Biochemist: A phenylalanine sits amid the helices of this site on a phage tail assembly chaperone from Xanthomonadales. The target sequence, possibly one domain of the protein, is: MAKLSLNPSPTFDQVVKIPVPAGEAPVKCTFKHRGRKELQVFLEDIKGMTTEEVVRAVVLGWDLDDAFTPENVERLCNEYPGAGAAIFNTYIVEASGARKGN

The starting minibinder is: SIEFLRERIEKLRELLRKLREKIRKLREDYAKRARFYSDKIKNADEEEAEEYRRQYKKESEGNFHLLKSLAKQLQKAREELEEEEEELEEEEEE

Here is the predicted structure of the unmutated complex.
């Protein structure tokens, strides 16, 4: 049950399956919520962003033992080349309501 | 006309279905591609393994670029569909 707050920065949590050599590694990410119009504006803004910049624009935190920092986002994307796409794909599915349930 | 709006709405719904299918198929491929490169790297010498890692990184960057494009198309189609559905509702209420 959601409770209204006068000053929330809306977020949501979702597990991302990061592609790794052994299969998939689950990482719980805290994502920034964007409403429909904000999402439309954001998707125009990402044309010139790198993978790491997009990840940092949509993720606010994660459940890895490593701190959530720009350096560690870069390390994640370098060590696991599919991580950025997996994170962003998960974000788009959840934020856009592309899954049943909108 | 109401019939014109209904036809456009159905075309937008079909476009959304196709875009969502493409996005899902991309996600299904990520694990397969990681496994493909892992298998190649396991069977390669150090020089070949480094080349496979470079190829995987390049492929992943291309996949991300495609995903950006699909996400933008999906959101635009969603916005258009909602606008058309609002128009239809108004026309049916008179």
């Amino acid at each position: 049950m959601a409770k209204l707050s006068l000053n929330p920065s809306p977020t949501f949590d979702q597990v991302v399956k990061i592609p790794v050599p052994a299969g998939e590694a689950p990482v719980k990410c805290t994502f920034k919520h964007r409403g429909r119009k904000e999402l439309q504006v954001f998707l125009e803004d990402i044309k010139g962003m790198t993978t790491e910049e997009v990840v940092r624009a949509v993720v606010l935190g994660w459940d890895l033992d490593d701190a959530f920092t720009p350096e560690n986002v870069e390390r994640l994307c370098n060590e696991y080349p599919g991580a950025g796409a997996a994170i962003f794909n998960t974000y788009i599915v959840e934020a856009s309501g592309a899954r049943k349930g909108n | 006309s109401i019939e014109f709006l209904r036809e456009r709405i159905e075309k937008l719904r079909e476009l959304l279905r196709k875009l969502r299918e493409k996005i899902r198929k991309l996600r299904e491929d990520y694990a397969k591609r990681a496994r493909f490169y892992s298998d190649k790297i396991k069977n390669a010498d150090e020089e070949e393994a480094e080349e496979y890692r470079r190829q995987y990184k390049k492929e992943s960057e291309g996949n991300f670029h495609l995903l950006k494009s699909l996400a933008k198309q999906l959101q635009k189609a969603r916005e258009e569909l909602e606008e058309e559905e609002e128009e239809l509702e108004e026309e049916e209420e008179e």

Structural biologist: That is target Phe88, met by binder Phe64, Leu67 and Ala71. All structures and effects here come from computation, not experiment. Each mutant is built on the running best and compared with it, and only improvements carry forward.

Biochemist: Does Y56F+E79D leave binding unchanged?

Structural biologist: No, predicted binding drops sharply. On the binder's second helix, Phe56 still meets target Pro81, and Asp79 rests against target Arg36, which Glu79 only grazed. Binder Gln75 loses its hydrogen bond to that arginine's backbone. Neither substitution can be blamed alone.

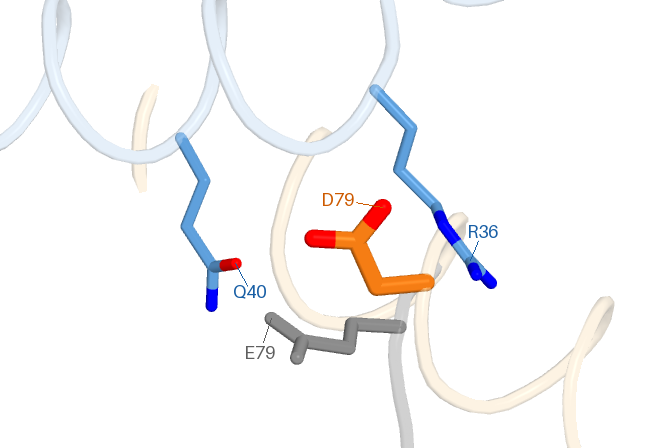
E79D beside target Arg36 and Gln40, with the old side chain gray, the new one orange and the target's residues blue. Each close-up shows one of several predicted models, with close polar atoms joined by dashes; the text goes by what most predictions agree on, which may be fewer bonds.

Biochemist: Would the binder bind better or worse after A31V+F64Y?

Structural biologist: Far worse, in the prediction. Binder Ala31 lay against target Glu24, and Phe64 among target Thr51, Val54, Gly84, Ala85 and Phe88. The mutant cannot be placed reliably, so crowding by the larger side chains is only a guess.

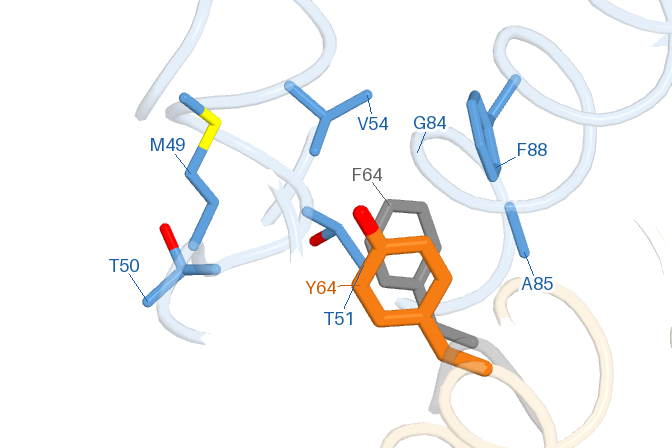
F64Y among target Thr51, Val54 and Phe88.

Biochemist: Comment on whether R78H favours or disfavours binding.

Structural biologist: It disfavours predicted binding. Arg78, on the binder's second helix, hydrogen-bonds with target Arg36 and the backbone of target Ser96. Histidine makes neither bond here, perhaps for lack of reach.

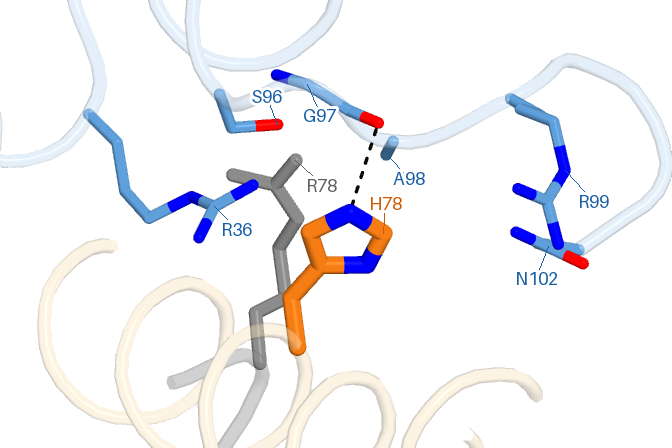
R78H near target Arg36, Ser96 and Gly97.

Biochemist: Does K72R+E79N leave binding unchanged?

Structural biologist: No, modelled binding goes up, making this the running best. On the second helix, Arg72 gives up lysine's salt bridge to target Glu44 but lies along target Leu43, Glu44 and Lys47. Unlike the glutamate, Asn79 settles against target Arg36 and hydrogen-bonds to target Gln40. Binder Lys68 also gains a bond to target Lys47's backbone. Either substitution could be responsible.

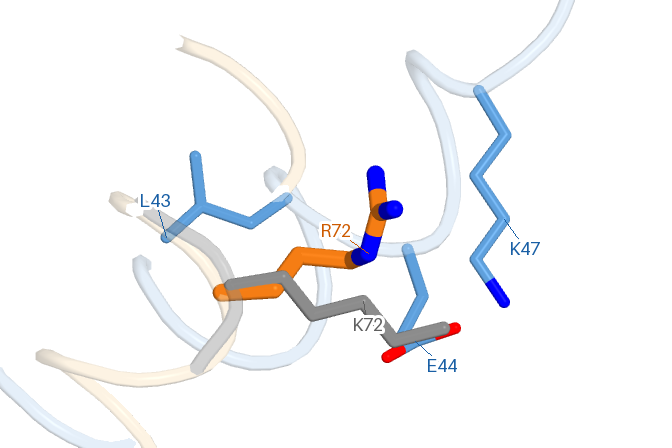
K72R with target Leu43, Glu44 and Lys47.

Biochemist: Would binding be better or worse after L67M+L74I?

Structural biologist: Worse, by the calculation. Met67 keeps leucine's contacts with target Ala85 and Phe88 but loses Asn89, while Ile74 gives up a faint touch on target Ile92 and Ser96. The binder shifts, suggesting that these second-helix leucines may help seat it.

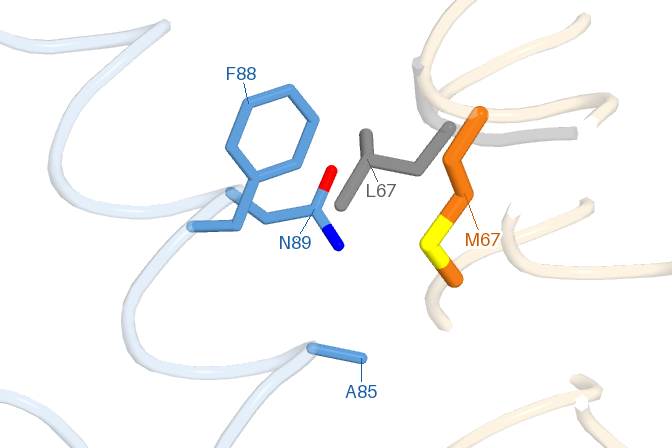
L67M beside target Ala85, Phe88 and Asn89.

Biochemist: Does F64Y alone favour or disfavour binding?

Structural biologist: It strongly disfavours predicted binding. Tyrosine still meets target Thr51, Val54 and Phe88, but no longer Gly84 or Ala85. This snug, largely nonpolar pocket probably accommodates a hydroxyl poorly.

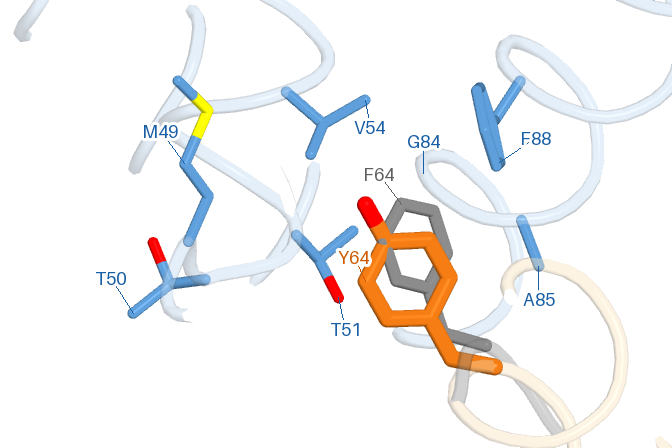
F64Y with target Val54, Gly84, Ala85 and Phe88.

Biochemist: Is binding unchanged by Y56F+L81V?

Structural biologist: No, it is expected to fall. Binder residue 56 stays on target Pro81, and binder residue 81 has no lasting target contact before or after. Binder Tyr30 and Ala31 lose target Ala86 and Glu24, respectively, but the local contacts don't explain why.

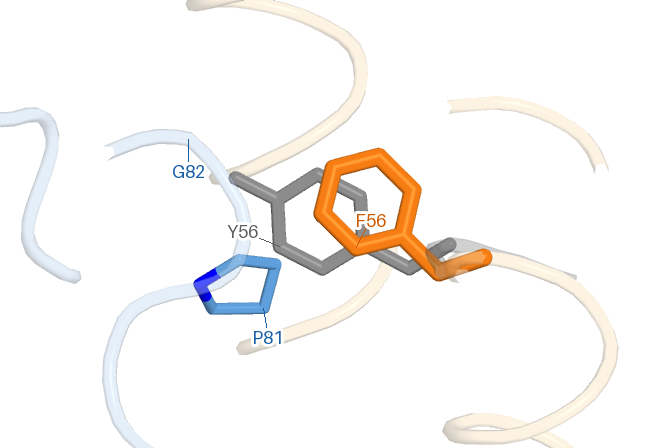
Y56F next to target Pro81 and Gly82.

Biochemist: Better or worse after K68D?

Structural biologist: Much worse, as modelled, with no dependable placement of the binder. From the second helix, Lys68 hydrogen-bonds to the backbone of target Ile46, Lys47 and Met49. Backbone carbonyls suit a long, positive donor, a role that short, negative aspartate presumably cannot fill.

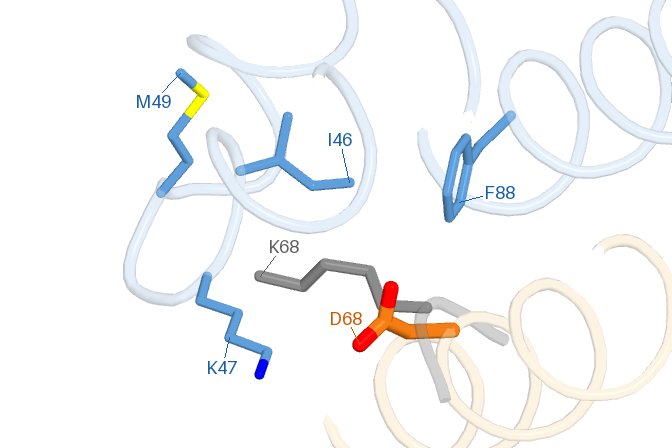
K68D near target Ile46, Lys47 and Met49.

Biochemist: Comment on whether I23F favours or disfavours binding.

Structural biologist: It favours predicted binding and joins K72R+E79N in the running best. On the first helix, Ile23 offered only a backbone hydrogen bond to target Asn89. Phenylalanine keeps that and spreads over target Asn89, Ile92 and Val93, plausibly burying more nonpolar surface. Binder Arg27 also gains a hydrogen bond to that asparagine.

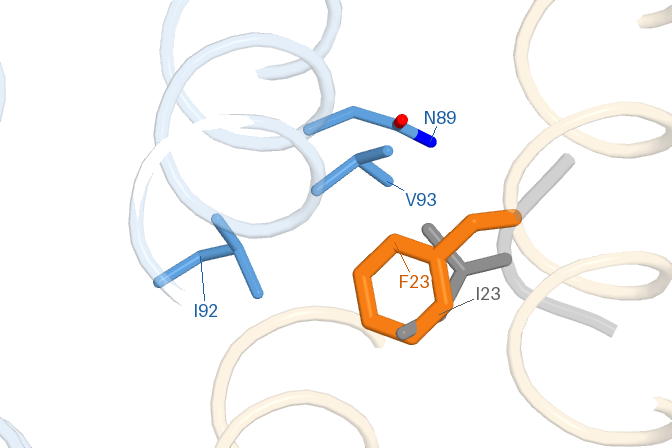
I23F with target Asn89, Ile92 and Val93.

Biochemist: Does R20Y+S60L leave binding unchanged?

Structural biologist: No, computed binding goes down. Binder Arg20 and Ser60, on different helices, hydrogen-bond to the target backbone at Ser96 and Pro81, respectively. Both bonds vanish: Tyr20 merely brushes target Gly97, and Leu60 touches the proline with no hydroxyl to offer. Either loss could matter.

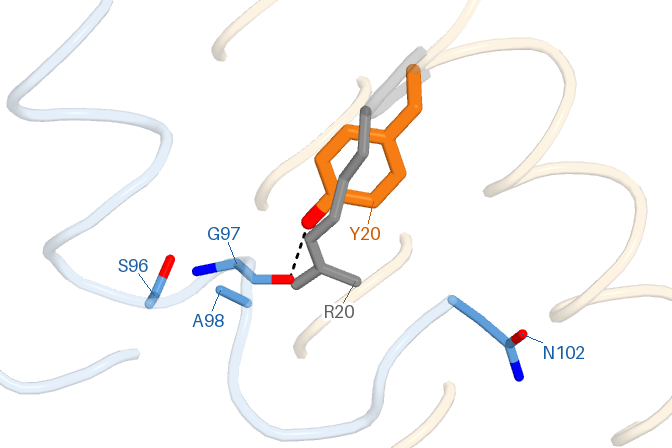
R20Y near target Ser96, Gly97 and Ala98.

Biochemist: Would this running best bind better or worse after R78H?

Structural biologist: Neither, it is predicted to be similar, so arginine stays. Histidine loses contact with target Arg36, but this time keeps the bond to target Ser96's backbone and adds contact with target Gly97. That retained bond may explain the difference from before.

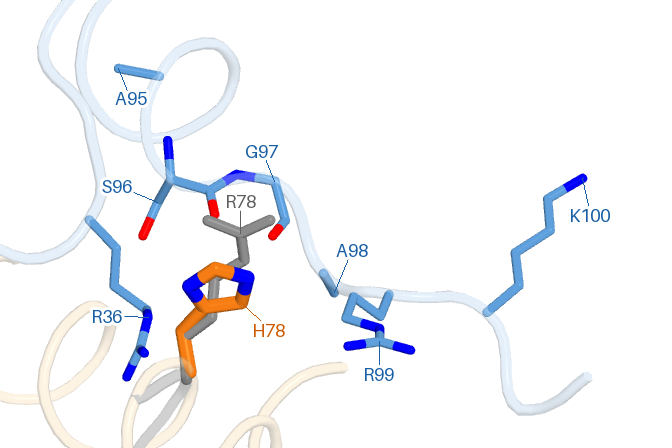
R78H beside target Arg36, Ser96, Gly97 and Lys100.

Biochemist: Does Y56I favour or disfavour binding?

Structural biologist: It heavily disfavours modelled binding. Isoleucine still touches target Pro81, yet binder Phe23 and Arg27 lose their hydrogen bonds to target Asn89. Replacing a flat ring with a branched side chain may disturb the fit farther along.

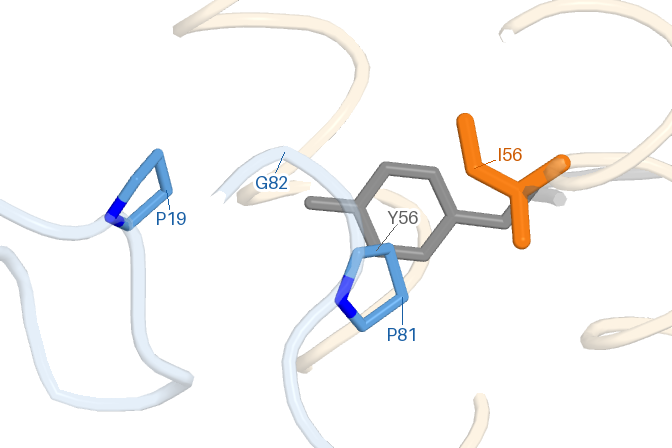
Y56I with target Pro19, Pro81 and Gly82.

Biochemist: Does R27L leave binding as it is?

Structural biologist: No, predicted binding falls steeply. On the first helix, leucine still lies against target Asn89 but cannot make arginine's hydrogen bond. Binder Phe23 loses target Val93, and binder Tyr30 loses target Ala86 and Asn89, so the arginine may organize this patch.

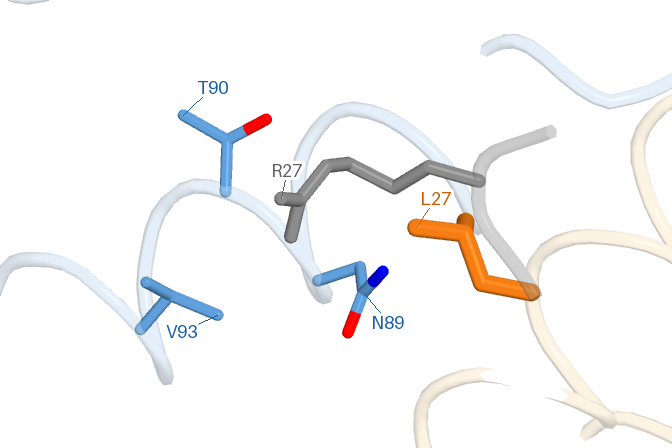
R27L beside target Asn89, Thr90 and Val93.

Biochemist: Would L67W+Q75F bind better or worse?

Structural biologist: Worse, according to the prediction. Trp67 keeps leucine's partners. Phe75 gains target Ile92 and Ser96 but gives up target Gln40 and the bond to target Arg36's backbone. Binder Phe23 loses target Asn89 and Val93, perhaps displaced by the added bulk on the second helix.

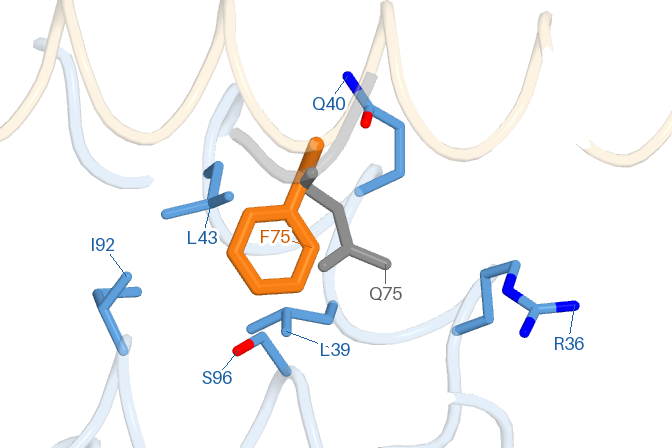
Q75F among target Leu39, Leu43, Ile92 and Ser96.

Biochemist: Comment on whether A34G+L74G favours or disfavours binding.

Structural biologist: It disfavours computed binding. Gly34 only skims target Pro19, where alanine rested, and Gly74 loses leucine's light touch on target Ile92 and Ser96. The binder shifts. A glycine in each helix removes packing and may loosen the fold.

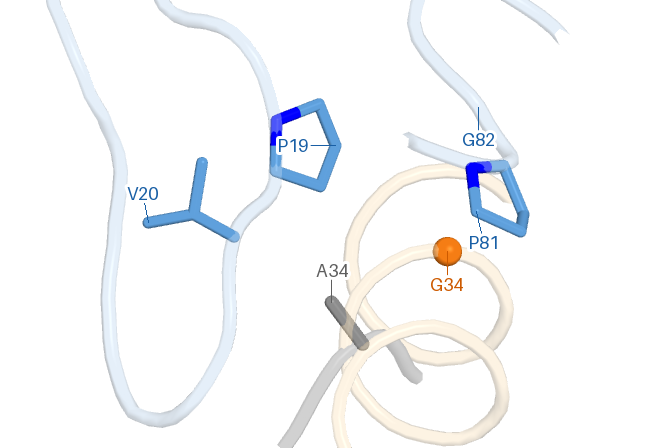
A34G near target Pro19, Pro81 and Gly82.

Biochemist: Does A31S+L67Y leave binding unchanged?

Structural biologist: No, a large drop is predicted. Ser31 loses alanine's contact with target Glu24, and Tyr67 keeps target Ala85 and Phe88 but not Asn89. Binder Phe23 and Arg27 also lose their bonds to that asparagine. Added size or polarity at either position might be the cause.

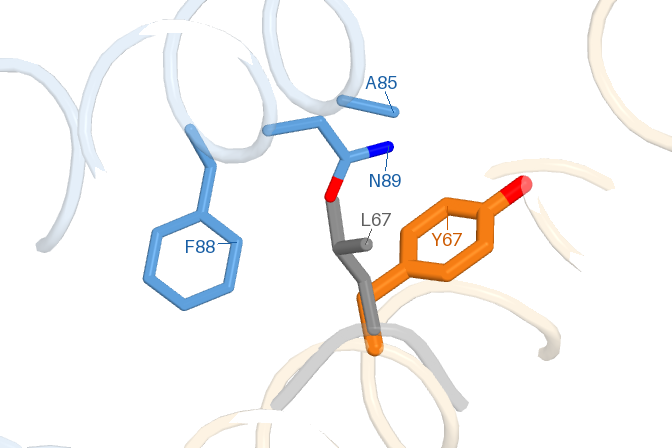
L67Y with target Ala85, Phe88 and Asn89.

Biochemist: Which design is best overall?

Structural biologist: The one carrying I23F+K72R+E79N, predicted to bind far better than the start, with a confidently modelled interface: SIEFLRERIEKLRELLRKLREKFRKLREDYAKRARFYSDKIKNADEEEAEEYRRQYKKESEGNFHLLKSLARQLQKARNELEEEEEELEEEEEE

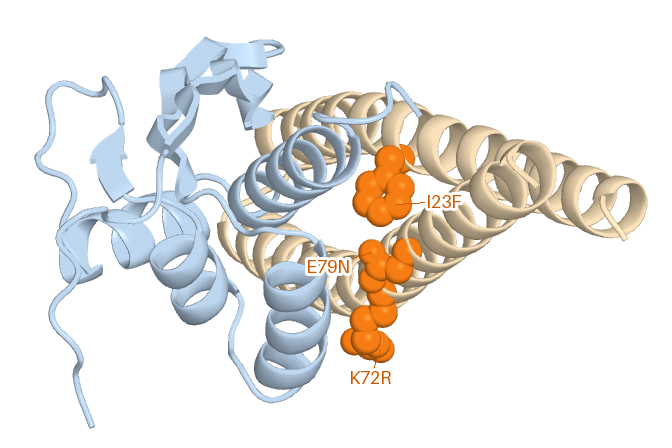
The whole final complex, with the target pale blue, the binder pale orange and the side chains of I23F+K72R+E79N as orange spheres.

Biochemist: So what does this target want from a binder?

Structural biologist: The predictions favour a closely fitted nonpolar centre: binder Phe64, Leu67 and Ala71 around target Phe88, and an aromatic ring at binder position 23 over target Ile92 and Val93. Around it they favour hydrogen-bond donors, especially binder Arg27 for target Asn89 and binder Lys68 for the target backbone, with binder Tyr56 against target Pro81. Binder Arg72 and Asn79 are favoured as a pair, and position 78 seems to need a side chain that reaches target Ser96's backbone.

They argue against a hydroxyl on the binder's ring at 64, aspartate at 68, leucine at 27 and isoleucine at 56. More tentatively, since these substitutions come in pairs, they discourage large rings at 67 and 75, glycines in the helices, and giving up the hydrogen bonds from 20 and 60.